The surface this binder covers is a mixed patch on the molybdenum-binding protein from Desulfomonile tiedjei, of which the chain shown may be one domain. Most of the patch is helical and offers a broad tryptophan, a phenylalanine, an arginine and a lysine. Along one edge, loops and strands add small residues, a second arginine and exposed backbone. A partner here has to satisfy greasy rings and positive charges side by side. Everything below, structures and binding effects alike, is computed by models, and none of it has been measured.

Target: MVLRVRSKIWIENDKGQLVIGTGRLRILQTILETGSINKAAQKLKQPFRAVWGKIKATEERCGFKIVERTSEGSKLTREGLELLWTYTRLRNRCEKFTDTQFSDLFGTSATTQDPKDTAEH

Starting binder, 70 residues: DEKLEEIFAQYIELLEKIKNITSEDEIIEADAEFNAFEAYLKKNASKELYDILISRLNKEFDPVLRRYYD

Predicted starting complex, target first:
């Protein structure tokens, strides 16, 4: 039986309220891709209010706008792009570290096969 | 029963508030009431009834929100 580690990272404000995690990351990515909150809601198969409400909640909780209107729809603000990229980078670094720690703690004690033996093939 | 009557009374009141929205201030108020109703339904209604009522409220509210925010 093979074991795998999973991890989950989210950012809260000083009141313990969710600012951004995987779900809100996907909302911001979809707005960036589509240029519209409405098109993002359609792609995510969520009501417009649900997507709009999560955006507004995050803005209230972090204290800055993350989405702004354009003549053709919506785009991420500079702060919204920075939040998206910074959270993504944080999550990727944490996941890599966690995977490495799991491998070191579980993998080396469980294997009898030397990487040199595998690599000579 | 009494719980079901209260649920539908709150639903009708909220639905009528949404239909009569004419300002952003009224949107903010209606959204707060919608959130409170969602929490109430989670404690007091079946999942099926929750889904039906929330879907119908969203069908009414979504076009209003899109007009102001999209």
């Amino acid at each position: 039986m093979v074991l795998r580690v999973r991890s989950k990272i989210w950012i809260e404000n000083d009141k313990g309220q969710l600012v951004i995690g995987t779900g809100r990351l996907r909302i911001l990515q979809t707005i960036l891709e589509t240029g519209s909150i409405n098109k993002a809601a359609q792609k995510l198969k969520q009501p417009f209010r649900a997507v709009w409400g999560k955006i507004k909640a995050t803005e209230e909780r972090c204290g800055f706008k993350i989405v702004e209107r354009t003549s053709e729809g919506s785009k991420l603000t500079r702060e919204g792009l920075e939040l998206l990229w910074t959270y993504t980078r944080l999550r990727n670094r944490c996941e890599k570290f966690t995977d490495t720690q799991f491998s070191d703690l579980f993998g080396t004690s469980a294997t009898t096969q030397d990487p040199k033996d595998t690599a000579e093939h | 029963d009494e719980k079901l009557e209260e649920i539908f009374a709150q639903y009708i009141e909220l639905l009528e508030k949404i239909k009569n929205i004419t300002s952003e201030d009224e949107i903010i108020e209606a959204d707060a009431e919608f959130n409170a109703f969602e929490a109430y339904l989670k404690k007091n209604a079946s999942k099926e009834l929750y889904d039906i009522l929330i879907s119908r409220l969203n069908k009414e509210f979504d076009p209003v929100l899109r007009r102001y925010y999209d």

The starting binder uses its second and third helices. From helix 2, Asp31 and Glu38 form salt bridges with the target's Arg49, while Ile27 rests on the target's Trp52. From helix 3, Leu65 sits among the target's Phe48, Arg49 and Trp52, and Asp70, the last residue, reaches the target's Asn38 and Phe48. Each variant below is built on the incumbent, the best design so far. As each change is introduced, try to guess its outcome before reading on.

The first variant carries Ile28→Phe. Ile28 lies on helix 2 of the binder and makes no steady contact with the target. Binding of the target by this binder after Ile28→Phe is predicted to remain comparable, and the incumbent stays. Phe28 now rests on the target's Trp52. Two aromatic rings meeting is reasonable chemistry, but the contacts don't show why it brings no predicted gain.

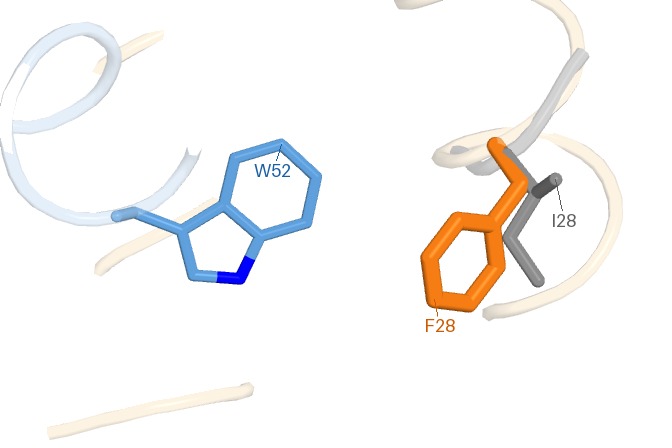
Ile28→Phe beside the target's Trp52, with the old side chain in gray, the new one in orange and the target's residue in blue. Here and below, any dashes link polar atoms that lie close in one sampled model; some don't hold up in repeat predictions, and the text doesn't count them.

The next change is Asp62→Asn, on helix 3. Asp62 lies against the target's Pro47 and Phe48, and its side chain hydrogen-bonds to the backbone of Phe48 and Arg49. Asp62→Asn appears to impair binding to the target, according to the model, so the incumbent stays. Asn62 only grazes Arg49, and the binder's Asn58 loses its contact with Pro47, although Tyr69 gains a backbone hydrogen bond to the target's Ser74. Asparagine is close to aspartate in size but has no charge, so the likely cost is the lost negative charge near Arg49.

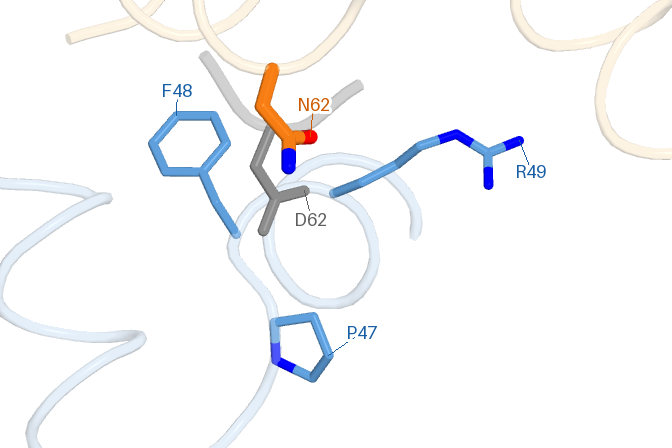
Asp62→Asn beside the target's Pro47, Phe48 and Arg49.

Leu65→Pro comes next, also on helix 3. Leu65 touches Phe48, Arg49 and Trp52 of the target. With Leu65→Pro, the predicted hold of the binder on the target loosens greatly, and the incumbent stays. The model can no longer place this variant reliably, so its contacts can't be read. A probable reason is that proline fits poorly inside a helix, and this helix carries much of the interface.

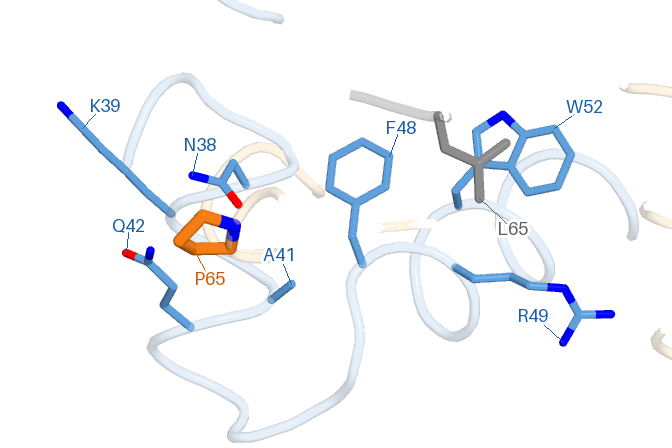
Leu65→Pro near the target's Phe48, Arg49 and Trp52, with the variant laid onto the earlier design's pose.

On helix 2, the next variant makes the change Asn35→Ser. Asn35 hydrogen-bonds to the target's Arg49. Binding of the target by this binder after Asn35→Ser is predicted to improve, and the variant becomes the incumbent, so Ser35 is carried forward. Ser35 keeps a hydrogen bond to Arg49. Serine is smaller and still polar, but since the listed contact is the same, the contacts don't explain the gain.

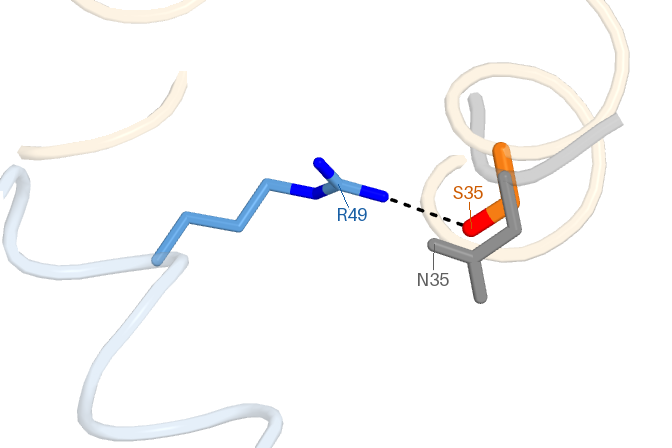
Asn35→Ser beside the target's Arg49.

Two changes on helix 2 now come together: Ile27→Val and Ser35→Glu. Ile27 rests on the target's Trp52, and Ser35 hydrogen-bonds to Arg49. Together, Ile27→Val and Ser35→Glu appear to have no effect on binding to the target, as far as the model can tell, and the incumbent stays. Val27 makes no steady contact, Glu35 only skims Arg49, and Asp70 loses its hydrogen bond to the backbone of the target's Ile37. Glutamate's charge ought to suit an arginine, but here the two don't engage closely, which may be why no benefit appears.

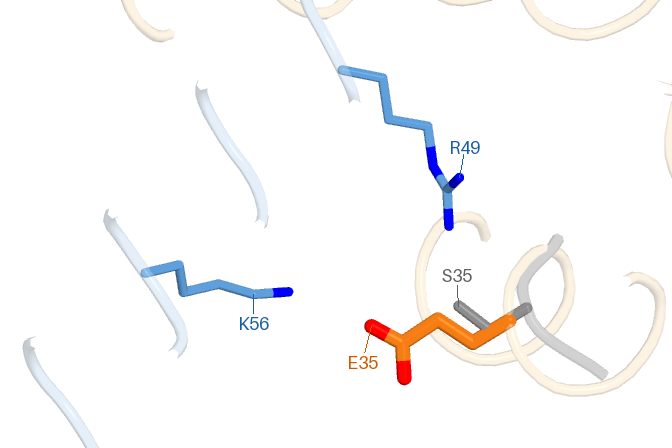
Ser35→Glu near the target's Arg49 and Lys56.

The following variant pairs Arg66→Ala with Arg67→Lys on helix 3. Arg66 lies against the target's Asn38 and Phe48, while Arg67 makes only slight contact with the target's Arg69. With Arg66→Ala and Arg67→Lys, the predicted hold of the binder on the target tightens. Both changes are carried forward in a new incumbent. Ala66 keeps contact with Phe48 alone, and Lys67 behaves much as Arg67 did. Nearby, Asp70 gains contacts with Ser36 and Ile37 and a hydrogen bond to Ser74, all on the target. Trimming the bulky side chain at 66 may help Asp70 settle, but the pair was tried together, so neither change can claim the gain.

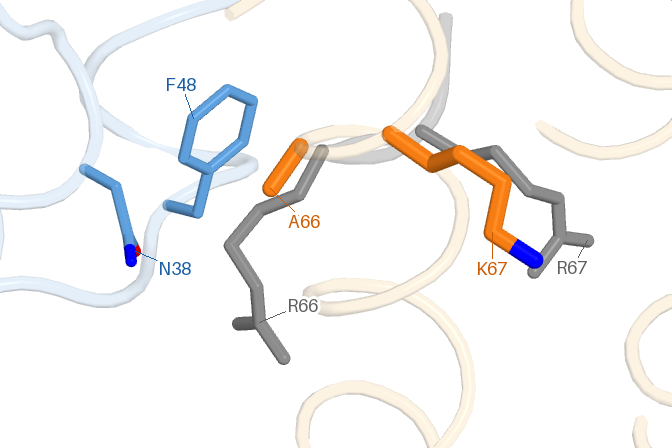
Arg66→Ala and Arg67→Lys, with the target's Asn38 and Phe48.

Asp31→Asn tests a charge on helix 2. In the incumbent, Asp31 forms salt bridges with both Arg49 and Lys56 of the target, adds a backbone hydrogen bond to Arg49, and touches Trp52. Binding of the target by this binder after Asp31→Asn is predicted to deteriorate, so the incumbent stays. Asn31 still hydrogen-bonds to Arg49 and still touches Trp52, but both salt bridges are gone. The likely reason is simple: a neutral side chain can't pair with two positive ones.

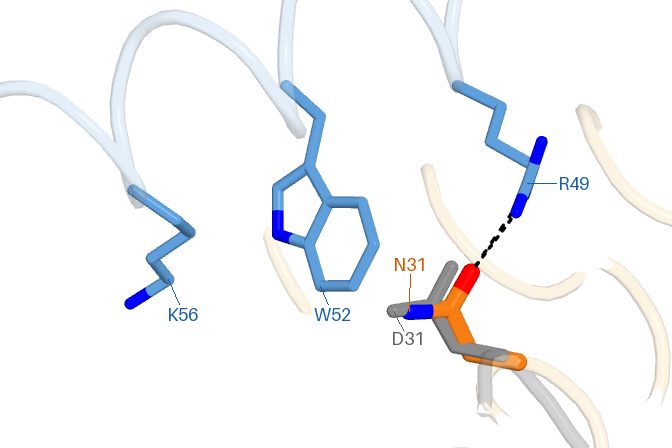
Asp31→Asn beside the target's Arg49, Trp52 and Lys56.

At the end of the chain, the next change is Asp70→Gln. Asp70 hydrogen-bonds to the target's Ser36 and Ser74 and to the backbone of Ile37 and Asn38, and it also lies against Ser36, Ile37 and Phe48. Asp70→Gln appears to impair binding to the target in the model's estimate, and the incumbent stays. Gln70 bonds to Ser36, Ile37 and Asn38 through its own backbone, while its side chain turns to Arg69 and Gly73. Tyr69 also gains contact with Phe48. Plenty of contacts remain, so the loss may reflect the missing charge and the longer side chain.

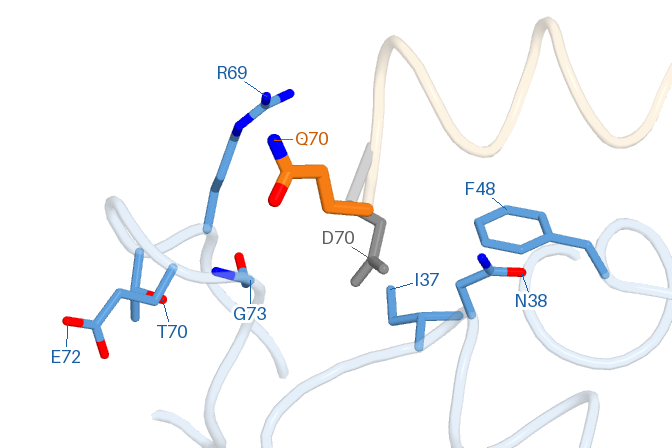
Asp70→Gln among target residues that include Ile37, Asn38, Phe48 and Gly73.

Glu5→Lys and Asp62→Asn form the next variant. Glu5, on helix 1, has no steady target contact. Asp62 still touches Pro47 and Phe48 and hydrogen-bonds to the backbone of Phe48 and Arg49. With Glu5→Lys and Asp62→Asn, the predicted hold of the binder on the target loosens, and the incumbent stays. Lys5 touches nothing, and Asn62 keeps only Phe48. Ile27 and Ile28 gain contact with Trp52, and Tyr69 with Lys56, but Asp31 loses its salt bridge with Lys56, Asn58 its contact with Pro47, and Tyr68 a backbone hydrogen bond to Arg69. The result agrees with the earlier loss from Asp62→Asn alone, though any share due to Lys5 is unknown.

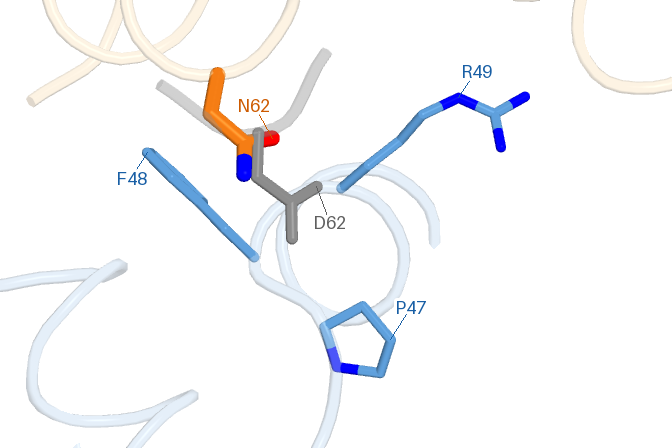
Asp62→Asn beside the target's Pro47, Phe48 and Arg49.

The next change, Lys67→Gln, removes a positive charge from helix 3. Lys67 makes only slight contact with the target's Arg69. Binding of the target by this binder after Lys67→Gln is predicted to remain comparable, and the incumbent stays. Gln67 makes the same slight contact. A side chain that engages the target so little probably has little to lose.

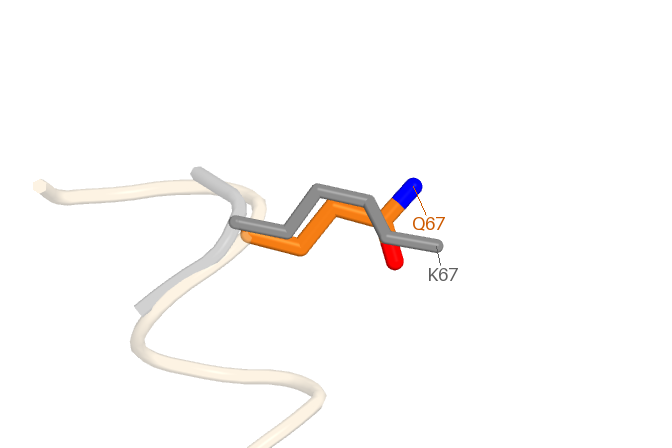
Lys67→Gln, with no target residue close enough to be drawn.

Position 65 returns with Leu65→Gln. Leu65 is in contact with Phe48, Arg49 and Trp52 of the target. Leu65→Gln appears to impair binding to the target severely, by the model's reckoning, and the incumbent stays. Gln65 still touches Phe48 and Arg49 but not Trp52. Ala66 gains contact with Asn38 and Tyr69 with Phe48, while Asp31 loses both Trp52 and its salt bridge with Lys56. The probable reason is polarity: glutamine is a poor substitute for a greasy side chain beside two aromatic residues.

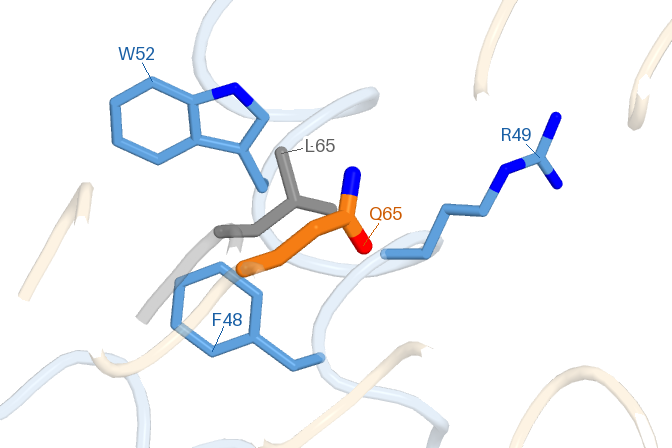
Leu65→Gln beside the target's Phe48, Arg49 and Trp52.

Three changes now arrive together: Asp31→Asn, Ser35→Arg and Asp62→Asn. Asp31 pairs with Arg49 and Lys56, Ser35 hydrogen-bonds to Arg49, and Asp62 touches Pro47 and Phe48 and bonds to the backbone of Phe48 and Arg49. With these three changes, the hold of the binder on the target is predicted to loosen, and the incumbent stays. Asn31 hydrogen-bonds to Arg49 and touches Trp52, Arg35 only brushes Arg49, and Asn62 keeps Phe48. Ile27 and Ile28 reach Trp52, and Asn58 trades Pro47 for a hydrogen bond to Arg49. Ala66 loses Phe48, and Tyr68 its backbone bond to Arg69. The variant removes two negative charges and adds a positive one close to an arginine, a plausible reason for the loss, though the shares can't be separated.

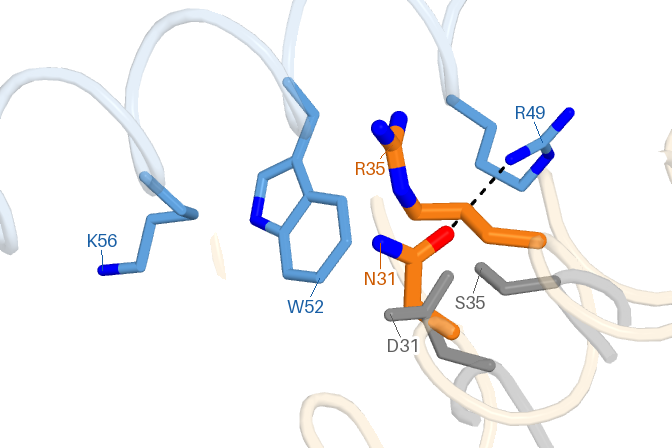
Asp31→Asn and Ser35→Arg near the target's Arg49, Trp52 and Lys56.

The next three changes, all on helix 3, are Phe61→Tyr, Asp62→Ser and Ala66→Ile. Phe61 lies against Arg49, Asp62 holds its usual contacts with Pro47, Phe48 and Arg49, and Ala66 touches Phe48. Binding of the target by this binder after these changes is predicted to deteriorate sharply, and the incumbent stays. Tyr61 still meets Arg49, Ser62 hardly reaches Phe48, and Ile66 touches both Asn38 and Phe48. Asp31 also loses its backbone hydrogen bond to Arg49. Losing the charge at 62 may contribute, but no single change can be blamed.

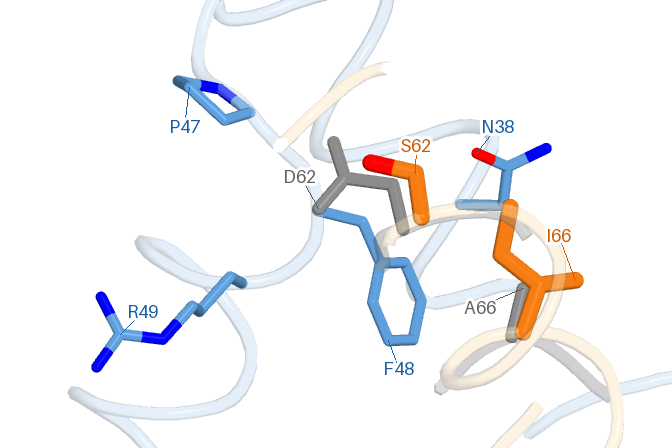
Asp62→Ser and Ala66→Ile near the target's Asn38, Pro47, Phe48 and Arg49.

Tyr69→Ile stands alone. Tyr69, near the end of helix 3, lies against the target's Trp52. Tyr69→Ile appears to impair binding to the target, again as a prediction, and the incumbent stays. Ile69 touches both Phe48 and Trp52 and makes a backbone hydrogen bond to Arg69. Ala66 also gains Asn38, and Asp70 gains Gly73. The contacts look richer, yet the prediction is poorer. Perhaps the aromatic ring matters against Trp52 in a way that a list of contacts doesn't capture.

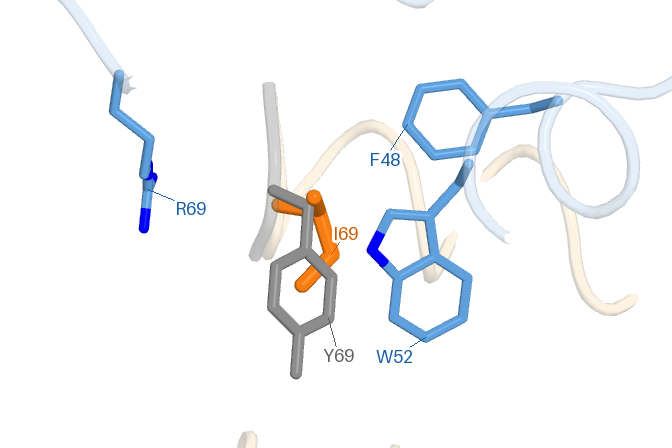
Tyr69→Ile beside the target's Phe48, Trp52 and Arg69.

Another triple follows: Phe61→Trp, Leu65→Glu and Asp70→Ala. Phe61 meets Arg49, Leu65 sits among Phe48, Arg49 and Trp52, and Asp70 makes its network of hydrogen bonds with Ser36, Ser74 and the backbone of Ile37 and Asn38. With these changes, the predicted hold of the binder on the target loosens greatly, and the incumbent stays. The model gives no dependable placement, so the new contacts are unknown. A charge in place of greasy Leu65 is a likely contributor, but the three changes can't be told apart.

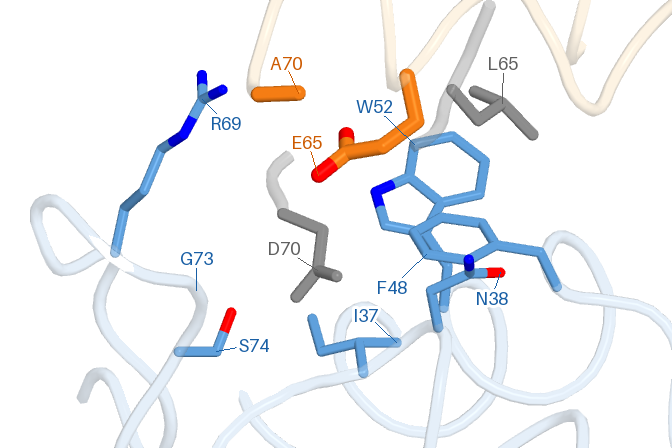
Leu65→Glu and Asp70→Ala near target residues that include Ile37, Phe48 and Trp52, with the variant laid onto the earlier design's pose.

The next variant combines Glu38→Gly, Tyr68→Trp and Asp70→Asn. Glu38 forms a salt bridge with Arg49, Tyr68 makes a backbone hydrogen bond to Arg69, and Asp70 keeps the network just described. Binding of the target by this binder after these changes is predicted to deteriorate sharply, and the incumbent stays. Gly38 touches nothing steadily, and Trp68 keeps the backbone bond. Asn70 hydrogen-bonds to Ser36 and uses its backbone to bond with Ile37 and Ser74. Ile27 gains Trp52, and Tyr69 gains Phe48. Two negative charges disappear, which may explain much of the loss, but the changes aren't separated.

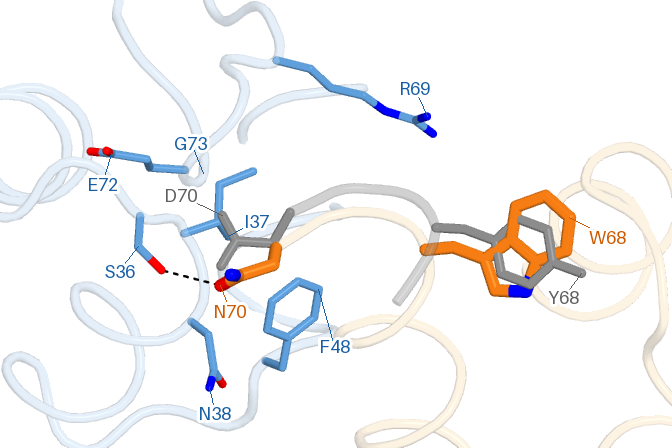
Asp70→Asn and Tyr68→Trp near target residues that include Ser36, Ile37, Asn38 and Arg69.

Asn20→Ser, Ile28→Phe and Asn58→Asp make up the next variant. Asn20 and Ile28 have no steady target contact, and Asn58 lies against Pro47. Together, the three changes appear to improve binding to the target, in the model's prediction, and all three are carried into a new incumbent. Ser20 touches nothing, Phe28 reaches Trp52 and Lys56, and Asp58 lightly touches Pro47 and Arg49. Ile27 gains Trp52, Tyr69 gains Lys56 and Asp70 gains Gly73. In exchange, Asp31 loses its salt bridge with Lys56, and Asp62 loses Pro47 and its hydrogen bond to the backbone of Phe48. The wider contact with Trp52 may help, but Ile28→Phe alone made no difference in the starting design, so the credit stays shared.

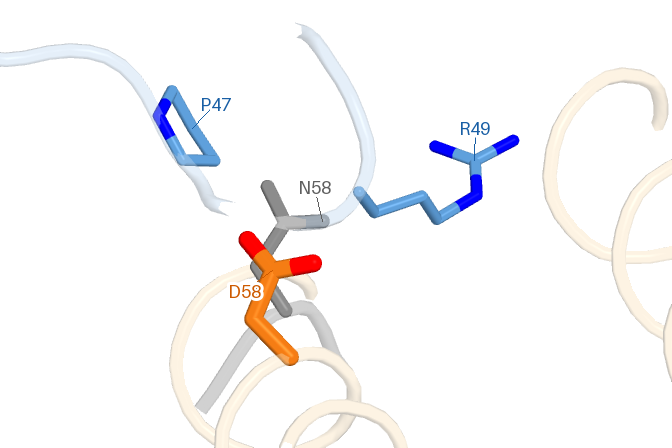
Asn58→Asp beside the target's Pro47 and Arg49.

That incumbent is the overall best, and it is predicted to bind far better than the starting design. It carries Asn20→Ser, Ile28→Phe, Asn35→Ser, Asn58→Asp, Arg66→Ala and Arg67→Lys.

Final binder: DEKLEEIFAQYIELLEKIKSITSEDEIFEADAEFSAFEAYLKKNASKELYDILISRLDKEFDPVLAKYYD

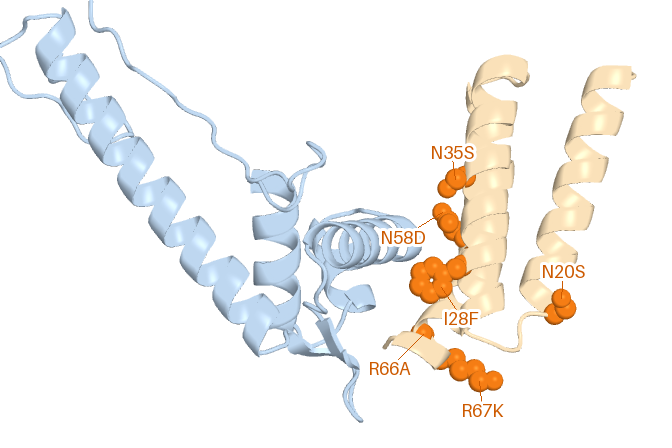
The whole final complex, with the target in pale blue, the binder in pale orange and the side chains that differ from the start as orange spheres.

What this target wants from a binder, as the predictions have it, is a greasy center ringed by negative charge. Position 65 carries the center and favors leucine beside Phe48, Arg49 and Trp52; proline and glutamine each cost a great deal there, and glutamate appears only in a failed combination. Position 69 favors tyrosine against Trp52 over isoleucine. Phenylalanine at 28 is harmless alone and part of a favorable trio.

The acids matter next. Aspartate at 31 answers Arg49, and at 62 and 70 it also does better than the neutral side chains tried alone: asparagine at 31 and 62, glutamine at 70. Glu38 pairs with Arg49 too, but its loss was seen only alongside other changes.

Position 35 favors a small polar serine over asparagine. Alanine at 66 belongs to a favorable pair, so its own worth is unsettled, and position 67 tolerates either lysine or glutamine. The predictions favor avoiding proline or polar groups at 65 and keeping the negative charges that face Arg49. They also warn against judging a design by its number of contacts, since some variants gained contacts and still fared worse.